Designing a minibinder for a Fis-like protein

A tyrosine, with its broad ring and hydrogen-bonding tip, sits on a helix just before the chain turns into an acidic loop. It belongs to our target, a putative Fis-like DNA-binding protein from Gammaproteobacteria.

The target sequence was: MNAKVTPIIAGDTSGSEATRLKQCVREELDNYFATLDGEQPCDLHKLVMCEVEEALIRYLMEYCQENQSRVAAYLGLNRGTLRKRLMDYSISAS

We started from this 66-residue minibinder: SNDLEKELKGMNSEEKMKKIREEHEKAMRGKAKDRKRMRKQLQRLVFVSRDEEVLELAVEYIRELR

Predicted structure:
């Protein structure tokens, strides 16, 4: 008799291989293109990636209690790169 | 990431609308590069804003700045 192990992820209502994050990106882009109503996007790669990166860094700054060395280590970034991102995103380090 | 989005942070909807109209008027009086910059700023605003009035105004101005 096999142990039936089906991954059960709390809050996940989808059985597909598309993660919730991938689904969120699709939903946001569907809304974005619908709102643009035929206008062409500009710099879309930068727009999406910067939005995600800011959220990630804000989360880790809280999680790591503003320890920039630890945040940089978790992200796989050097301290200089992290510090530039903090400035670019106006993330307070207090 | 540009000036407009940052300037609107913390404003209520009416204040945002007023600021967007002011910047649009400046861009319409400016050179082609000023209009292109404003159009890019408005497109970023459409991506990040949850304010229906802001979104409607931004798309209207994007069309005017072609």
């Amino acid at each position: 008799m096999n142990a039936k192990v089906t991954p059960i992820i709390a809050g996940d209502t989808s059985g597909s291989e598309a993660t919730r994050l991938k689904q969120c990106v699709r939903e946001e882009l569907d809304n974005y293109f619908a709102t643009l109503d035929g206008e062409q996007p500009c710099d879309l790669h930068k727009l999406v990636m910067c939005e995600v990166e800011e959220a990630l860094i804000r989360y880790l700054m809280e999680y790591c209690q503003e320890n920039q060395s630890r945040v940089a280590a978790y992200l796989g970034l050097n301290r200089g790169t992290l510090r530039k991102r903090l400035m670019d995103y106006s993330i307070s380090a207090s | 990431s540009n000036d407009l989005e940052k300037e609107l942070k913390g404003m209520n909807s009416e204040e945002k609308m007023k600021k967007i109209r002011e910047e649009h008027e400046k861009a319409m009086r400016g050179k082609a590069k000023d209009r292109k910059r404003m159009r890019k700023q408005l497109q970023r605003l459409v991506f990040v804003s949850r304010d229906e009035e802001v979104l409607e105004l931004a798309v209207e101005y994007i069309r005017e700045l072609r």

Every effect reported here rests on how a structure prediction model scored the interface, so structures and outcomes alike were computed, not measured. Each variant was made from the best design so far, the current lead, and compared with it. All substitutions were in the binder.

The starting design had no reliable placement on the target, so its residues had no contacts we could trust. The first variant, F47I, traded an aromatic ring in helix 3 for a smaller, branched side chain. The modelled interface deteriorated. The binder remained unplaced, leaving the cause unknown.

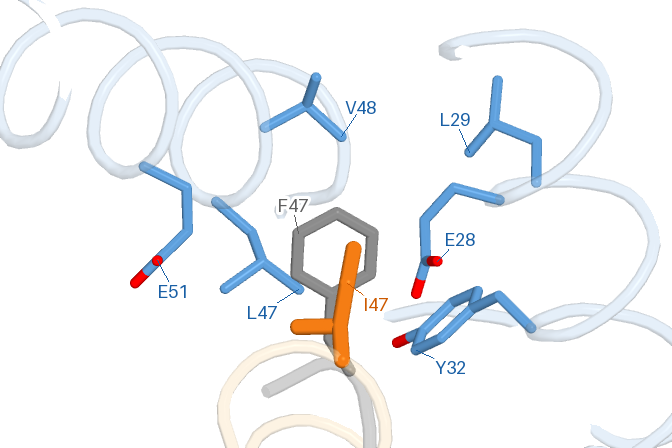
F47I near target Glu28, Tyr32, Leu47 and Glu51, with the old side chain gray, the new one orange and target residues blue. Only one of the repeated predictions is pictured each time, with dashes for its possible hydrogen bonds; only those that persist from model to model count as bonds in the text.

R63A removed a long, positive side chain from helix 4. This was predicted to diminish binding. The charge may have mattered, but there was no dependable pose to show how.

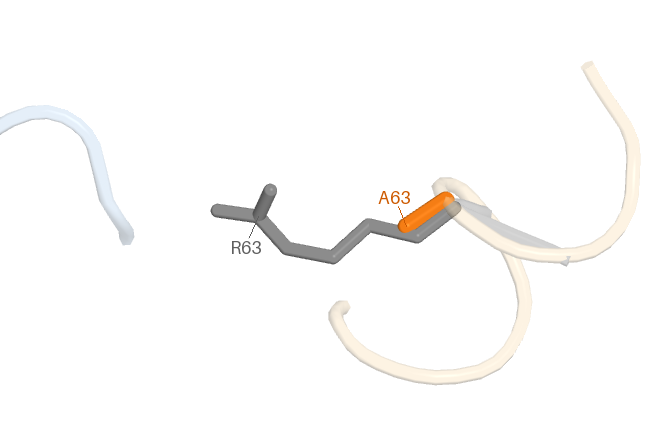
R63A, with the old binder laid onto the new pose and no target residue close enough to draw.

Also in helix 4, V59H replaced a small hydrophobic residue with a polar ring. The variant was inferior by the score, and its position stayed uncertain.

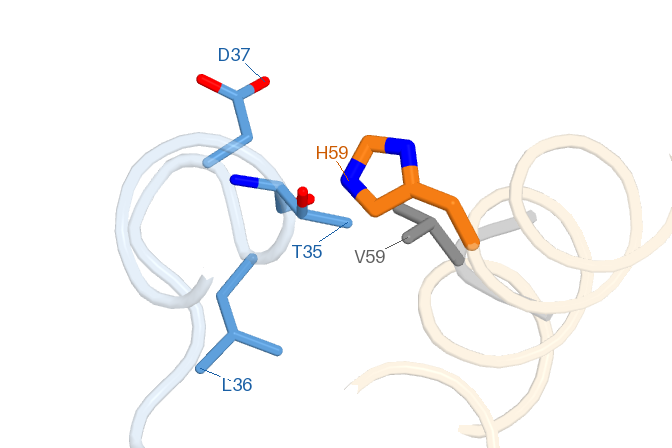
V59H near target Thr35, Leu36 and Asp37.

R66K swapped one positive residue for another at the binder's C-terminus. Predicted binding was about the same, as might suit a conservative change.

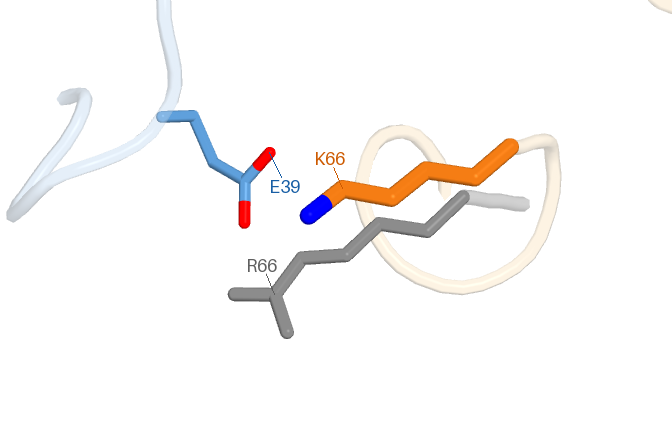
R66K near target Glu39.

K40E and F47W together reversed a charge and enlarged a ring in helix 3. The modelled interface was essentially unchanged, and no clear pose emerged.

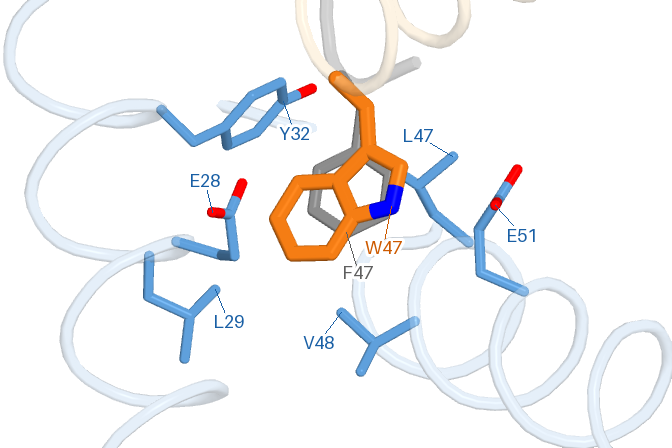
F47W near target Glu28, Tyr32, Leu47 and Glu51.

Y61H put a smaller ring into helix 4. The score hardly moved, and the binder still had not settled.

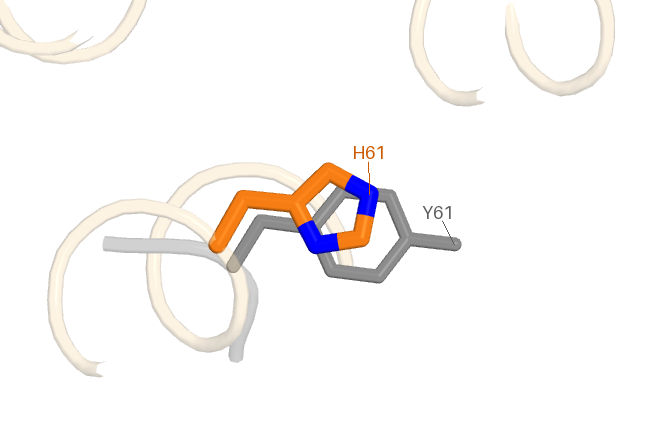
Y61H, with no target residue close enough to draw.

R63Q made binder position 63 neutral but kept it polar. Predicted binding was weaker. As with alanine, there were no trustworthy contacts to consult.

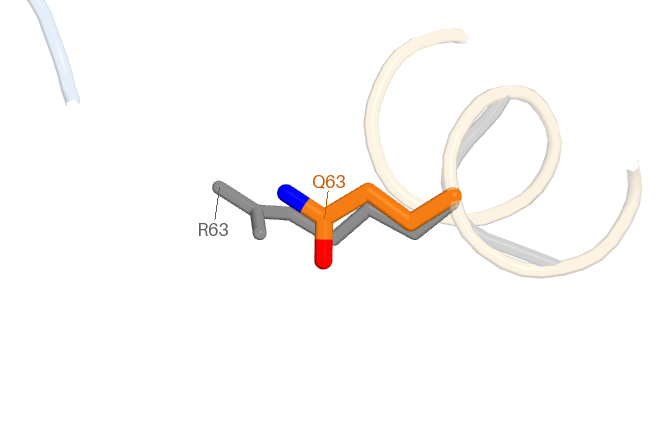
R63Q, with the old binder laid onto the new pose and no target residue within drawing range.

The next variant combined Q43W, a bulky ring in helix 3, with R63K, which kept the positive charge. The modelled interface deteriorated. Either substitution could have been responsible, and the pose remained unresolved.

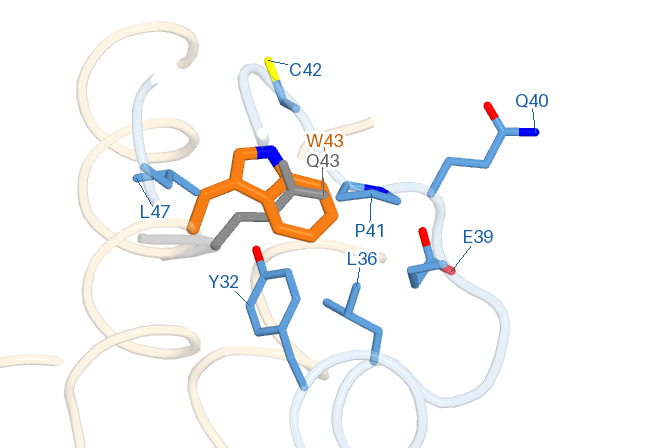
Q43W near target Tyr32, Leu36, Pro41 and Cys42.

K40Y replaced a flexible lysine in helix 3, without known partners, by an aromatic ring. The modelled interface improved, and this variant became the current lead. The binder now had a credible pose, with its Tyr40 resting against target Asp43, Lys46 and Leu47. The ring probably offered a broad packing surface that neither lysine nor the earlier glutamate could supply.

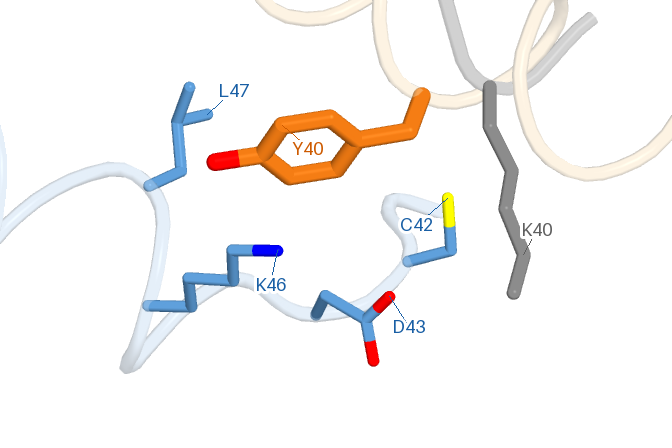
K40Y near target Cys42, Asp43, Lys46 and Leu47.

Then came K6R with V48Q. The binder's Lys6, in helix 1, formed a salt bridge with target Glu54 while lying near the like-charged Arg58, and its Val48, in helix 3, only grazed target Glu51. The pair was inferior by the score. The arginine lost the salt bridge and hydrogen-bonded to target Ser90, while the glutamine packed against and hydrogen-bonded to target Glu51. Meanwhile, binder Arg39 and Gln43 left target Cys42, and binder Val46 left target Leu36. The new hydrogen bonds apparently did not repay those losses.

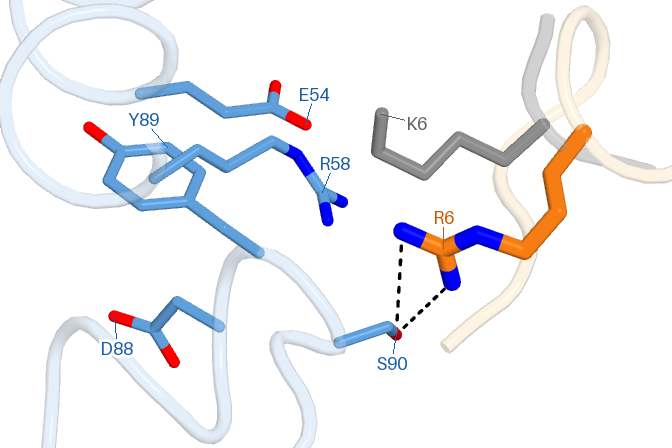
K6R near target Glu54, Arg58, Tyr89 and Ser90.

K6R was next made alone, replacing that same salt-bridging lysine. Predicted binding held level. The arginine kept both charged neighbors, hydrogen-bonded to the backbone of target Tyr89, and packed against that residue and Ser90. Either positive side chain seemed to serve, suggesting that the previous loss came from V48Q or from the combination.

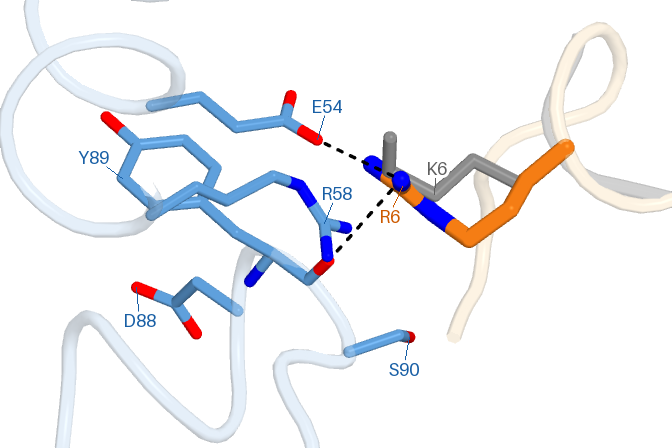
K6R alone, near target Glu54, Arg58, Tyr89 and Ser90.

Q43H and F47L both altered helix 3. Binder Gln43 had hydrogen-bonded to target Tyr32 and the backbone of Gln40, and packed against Pro41 and Cys42. Binder Phe47 had spread across target Glu28, Tyr32, Leu47, Val48 and Glu51. Predicted binding was far stronger, and the pair entered the current lead. The histidine gave up the backbone bond but kept the other contacts and added target Leu36. The leucine touched only the target's Tyr32 and Leu47. Binder Asp3 also came near target Glu54, a like charge. A compact polar ring and a smaller hydrophobic neighbor may have fitted better around the target's tyrosine, though neither substitution could be credited separately.

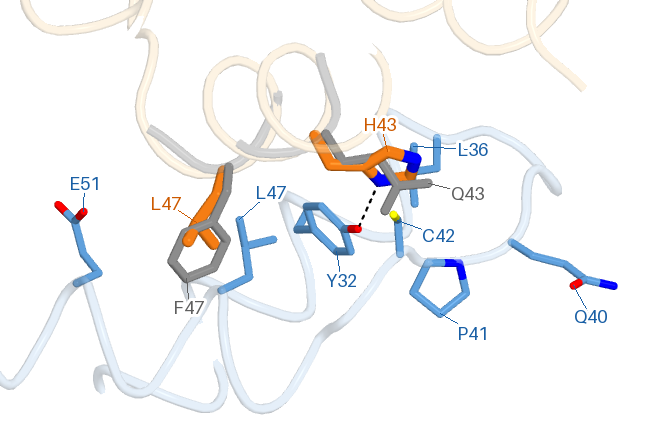
Q43H and F47L near target Tyr32, Leu36, Pro41, Cys42 and Leu47.

K6R returned alongside H43V. In the current lead, binder Lys6 paired with target Glu54 and bonded to the Tyr89 backbone, while binder His43 bridged target Tyr32, Leu36 and the loop. The modelled interface deteriorated sharply. The arginine preserved the lysine's contacts, but the valine kept only packing with target Pro41 and a backbone hydrogen bond to Tyr32. Nearby contacts shifted, with binder Arg39 leaving target Cys42 for Glu39. Since K6R had been neutral earlier, the likelier cause was a valine too short and nonpolar to stand in for histidine.

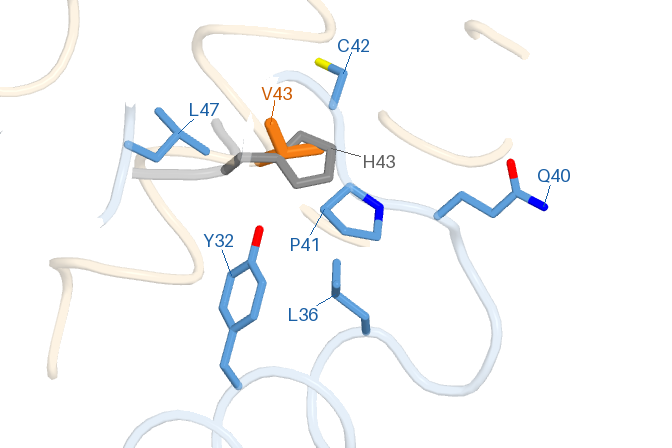
H43V near target Tyr32, Leu36, Pro41 and Cys42.

K6L and Y40H replaced the lysine paired with target Glu54 and the tyrosine lying on target Asp43, Lys46 and Leu47. Together they were predicted to diminish binding. The leucine merely brushed target Ser90, and the histidine made only glancing contact with target Asp43 and Leu47. Losing the salt bridge, the broad ring or both could explain the result.

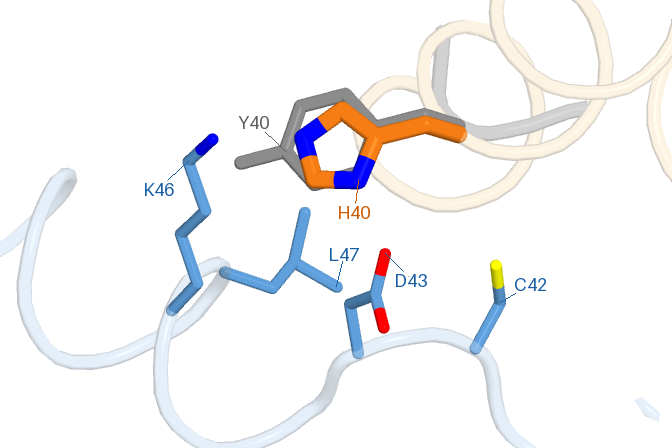
Y40H near target Cys42, Asp43, Lys46 and Leu47.

N2P changed an N-terminal loop residue that had no lasting contact with the target. By the score it was a tie. The proline found no partner either, although binder Asp3 no longer sat near target Glu54.

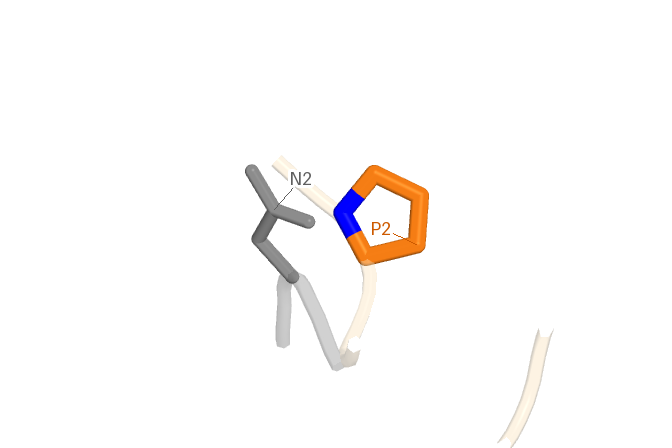
N2P, with no target residue close enough to draw.

R44I came with I62L. Binder Arg44, in helix 3, packed against target Leu47 and formed a salt bridge with Glu51, while binder Ile62, in helix 4, leaned on target Glu39. Predicted binding was weaker. The new isoleucine kept the packing but not the salt bridge, and the new leucine only skimmed target Leu36 and Glu39. Both losses were plausible causes, and extra packing by binder His43 and Leu47 did not offset them.

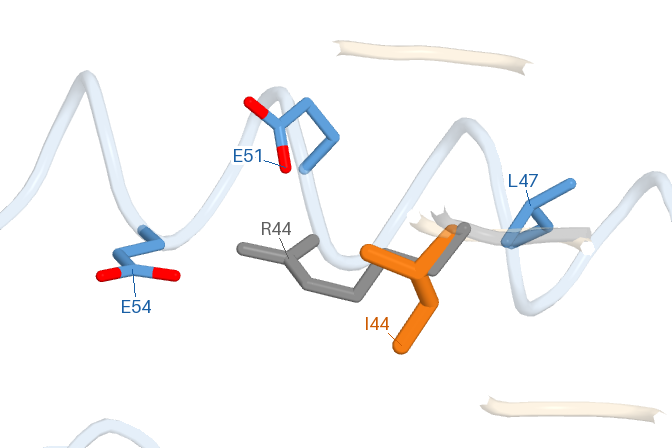
R44I near target Leu47, Glu51 and Glu54.

E5A removed a negative charge from helix 1, at a position with no steady partner on the target. It was predicted to boost binding and joined the current lead. The alanine made no steady contact either. Binder Asp3 no longer approached target Glu54, but that had also happened with N2P, so the contacts did not explain the gain. Alanine's preference for helices, or less negative charge facing an acidic target, may have helped.

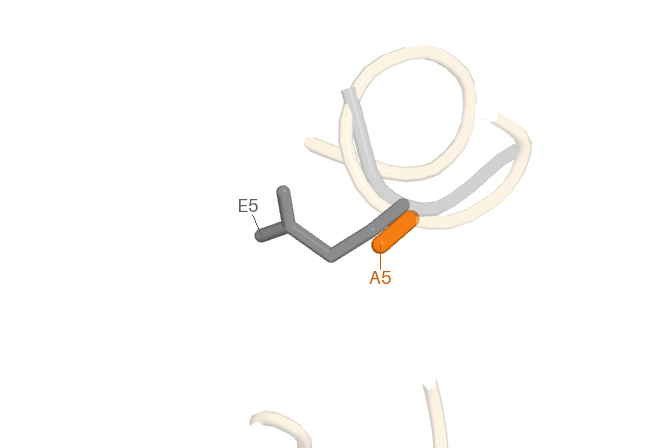
E5A, with no target residue close enough to draw.

That variant was the best overall, carrying E5A, K40Y, Q43H and F47L. It was far superior to the start by the score, and its interface was predicted with confidence.

Its sequence was: SNDLAKELKGMNSEEKMKKIREEHEKAMRGKAKDRKRMRYQLHRLVLVSRDEEVLELAVEYIRELR

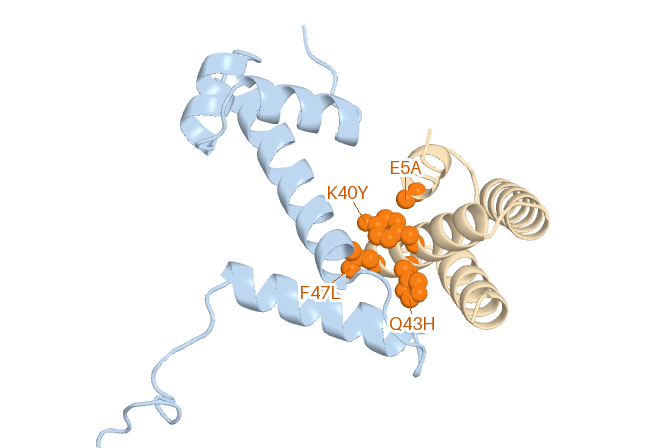
The final complex, with the target pale blue, the binder pale orange and side chains that differ from the start shown as orange spheres.

What did this target want? The predictions favored an interface built on binder helix 3, with a broad aromatic ring at position 40 against target Asp43, Lys46 and Leu47. They favored histidine at binder position 43, bonding to target Tyr32 and packing against Leu36, Pro41 and Cys42, together with leucine at binder position 47. Binder Val46, Leu55 and Val59 added modest hydrophobic side chains around target Thr35.

Around that core, the predictions favored positive side chains facing the target's acids: binder Lys6 to Glu54, Arg44 to Glu51, Arg50 to Glu28, Arg63 to Asp37 and Glu39, and Arg66 to Glu39. They also favored alanine over glutamate at binder position 5. The things to avoid were neutral replacements at binder positions 6, 44 and 63, valine at 43, glutamine at 48, and histidine at 40 or 59, though several of these cautions came from paired substitutions or from designs without a reliable pose.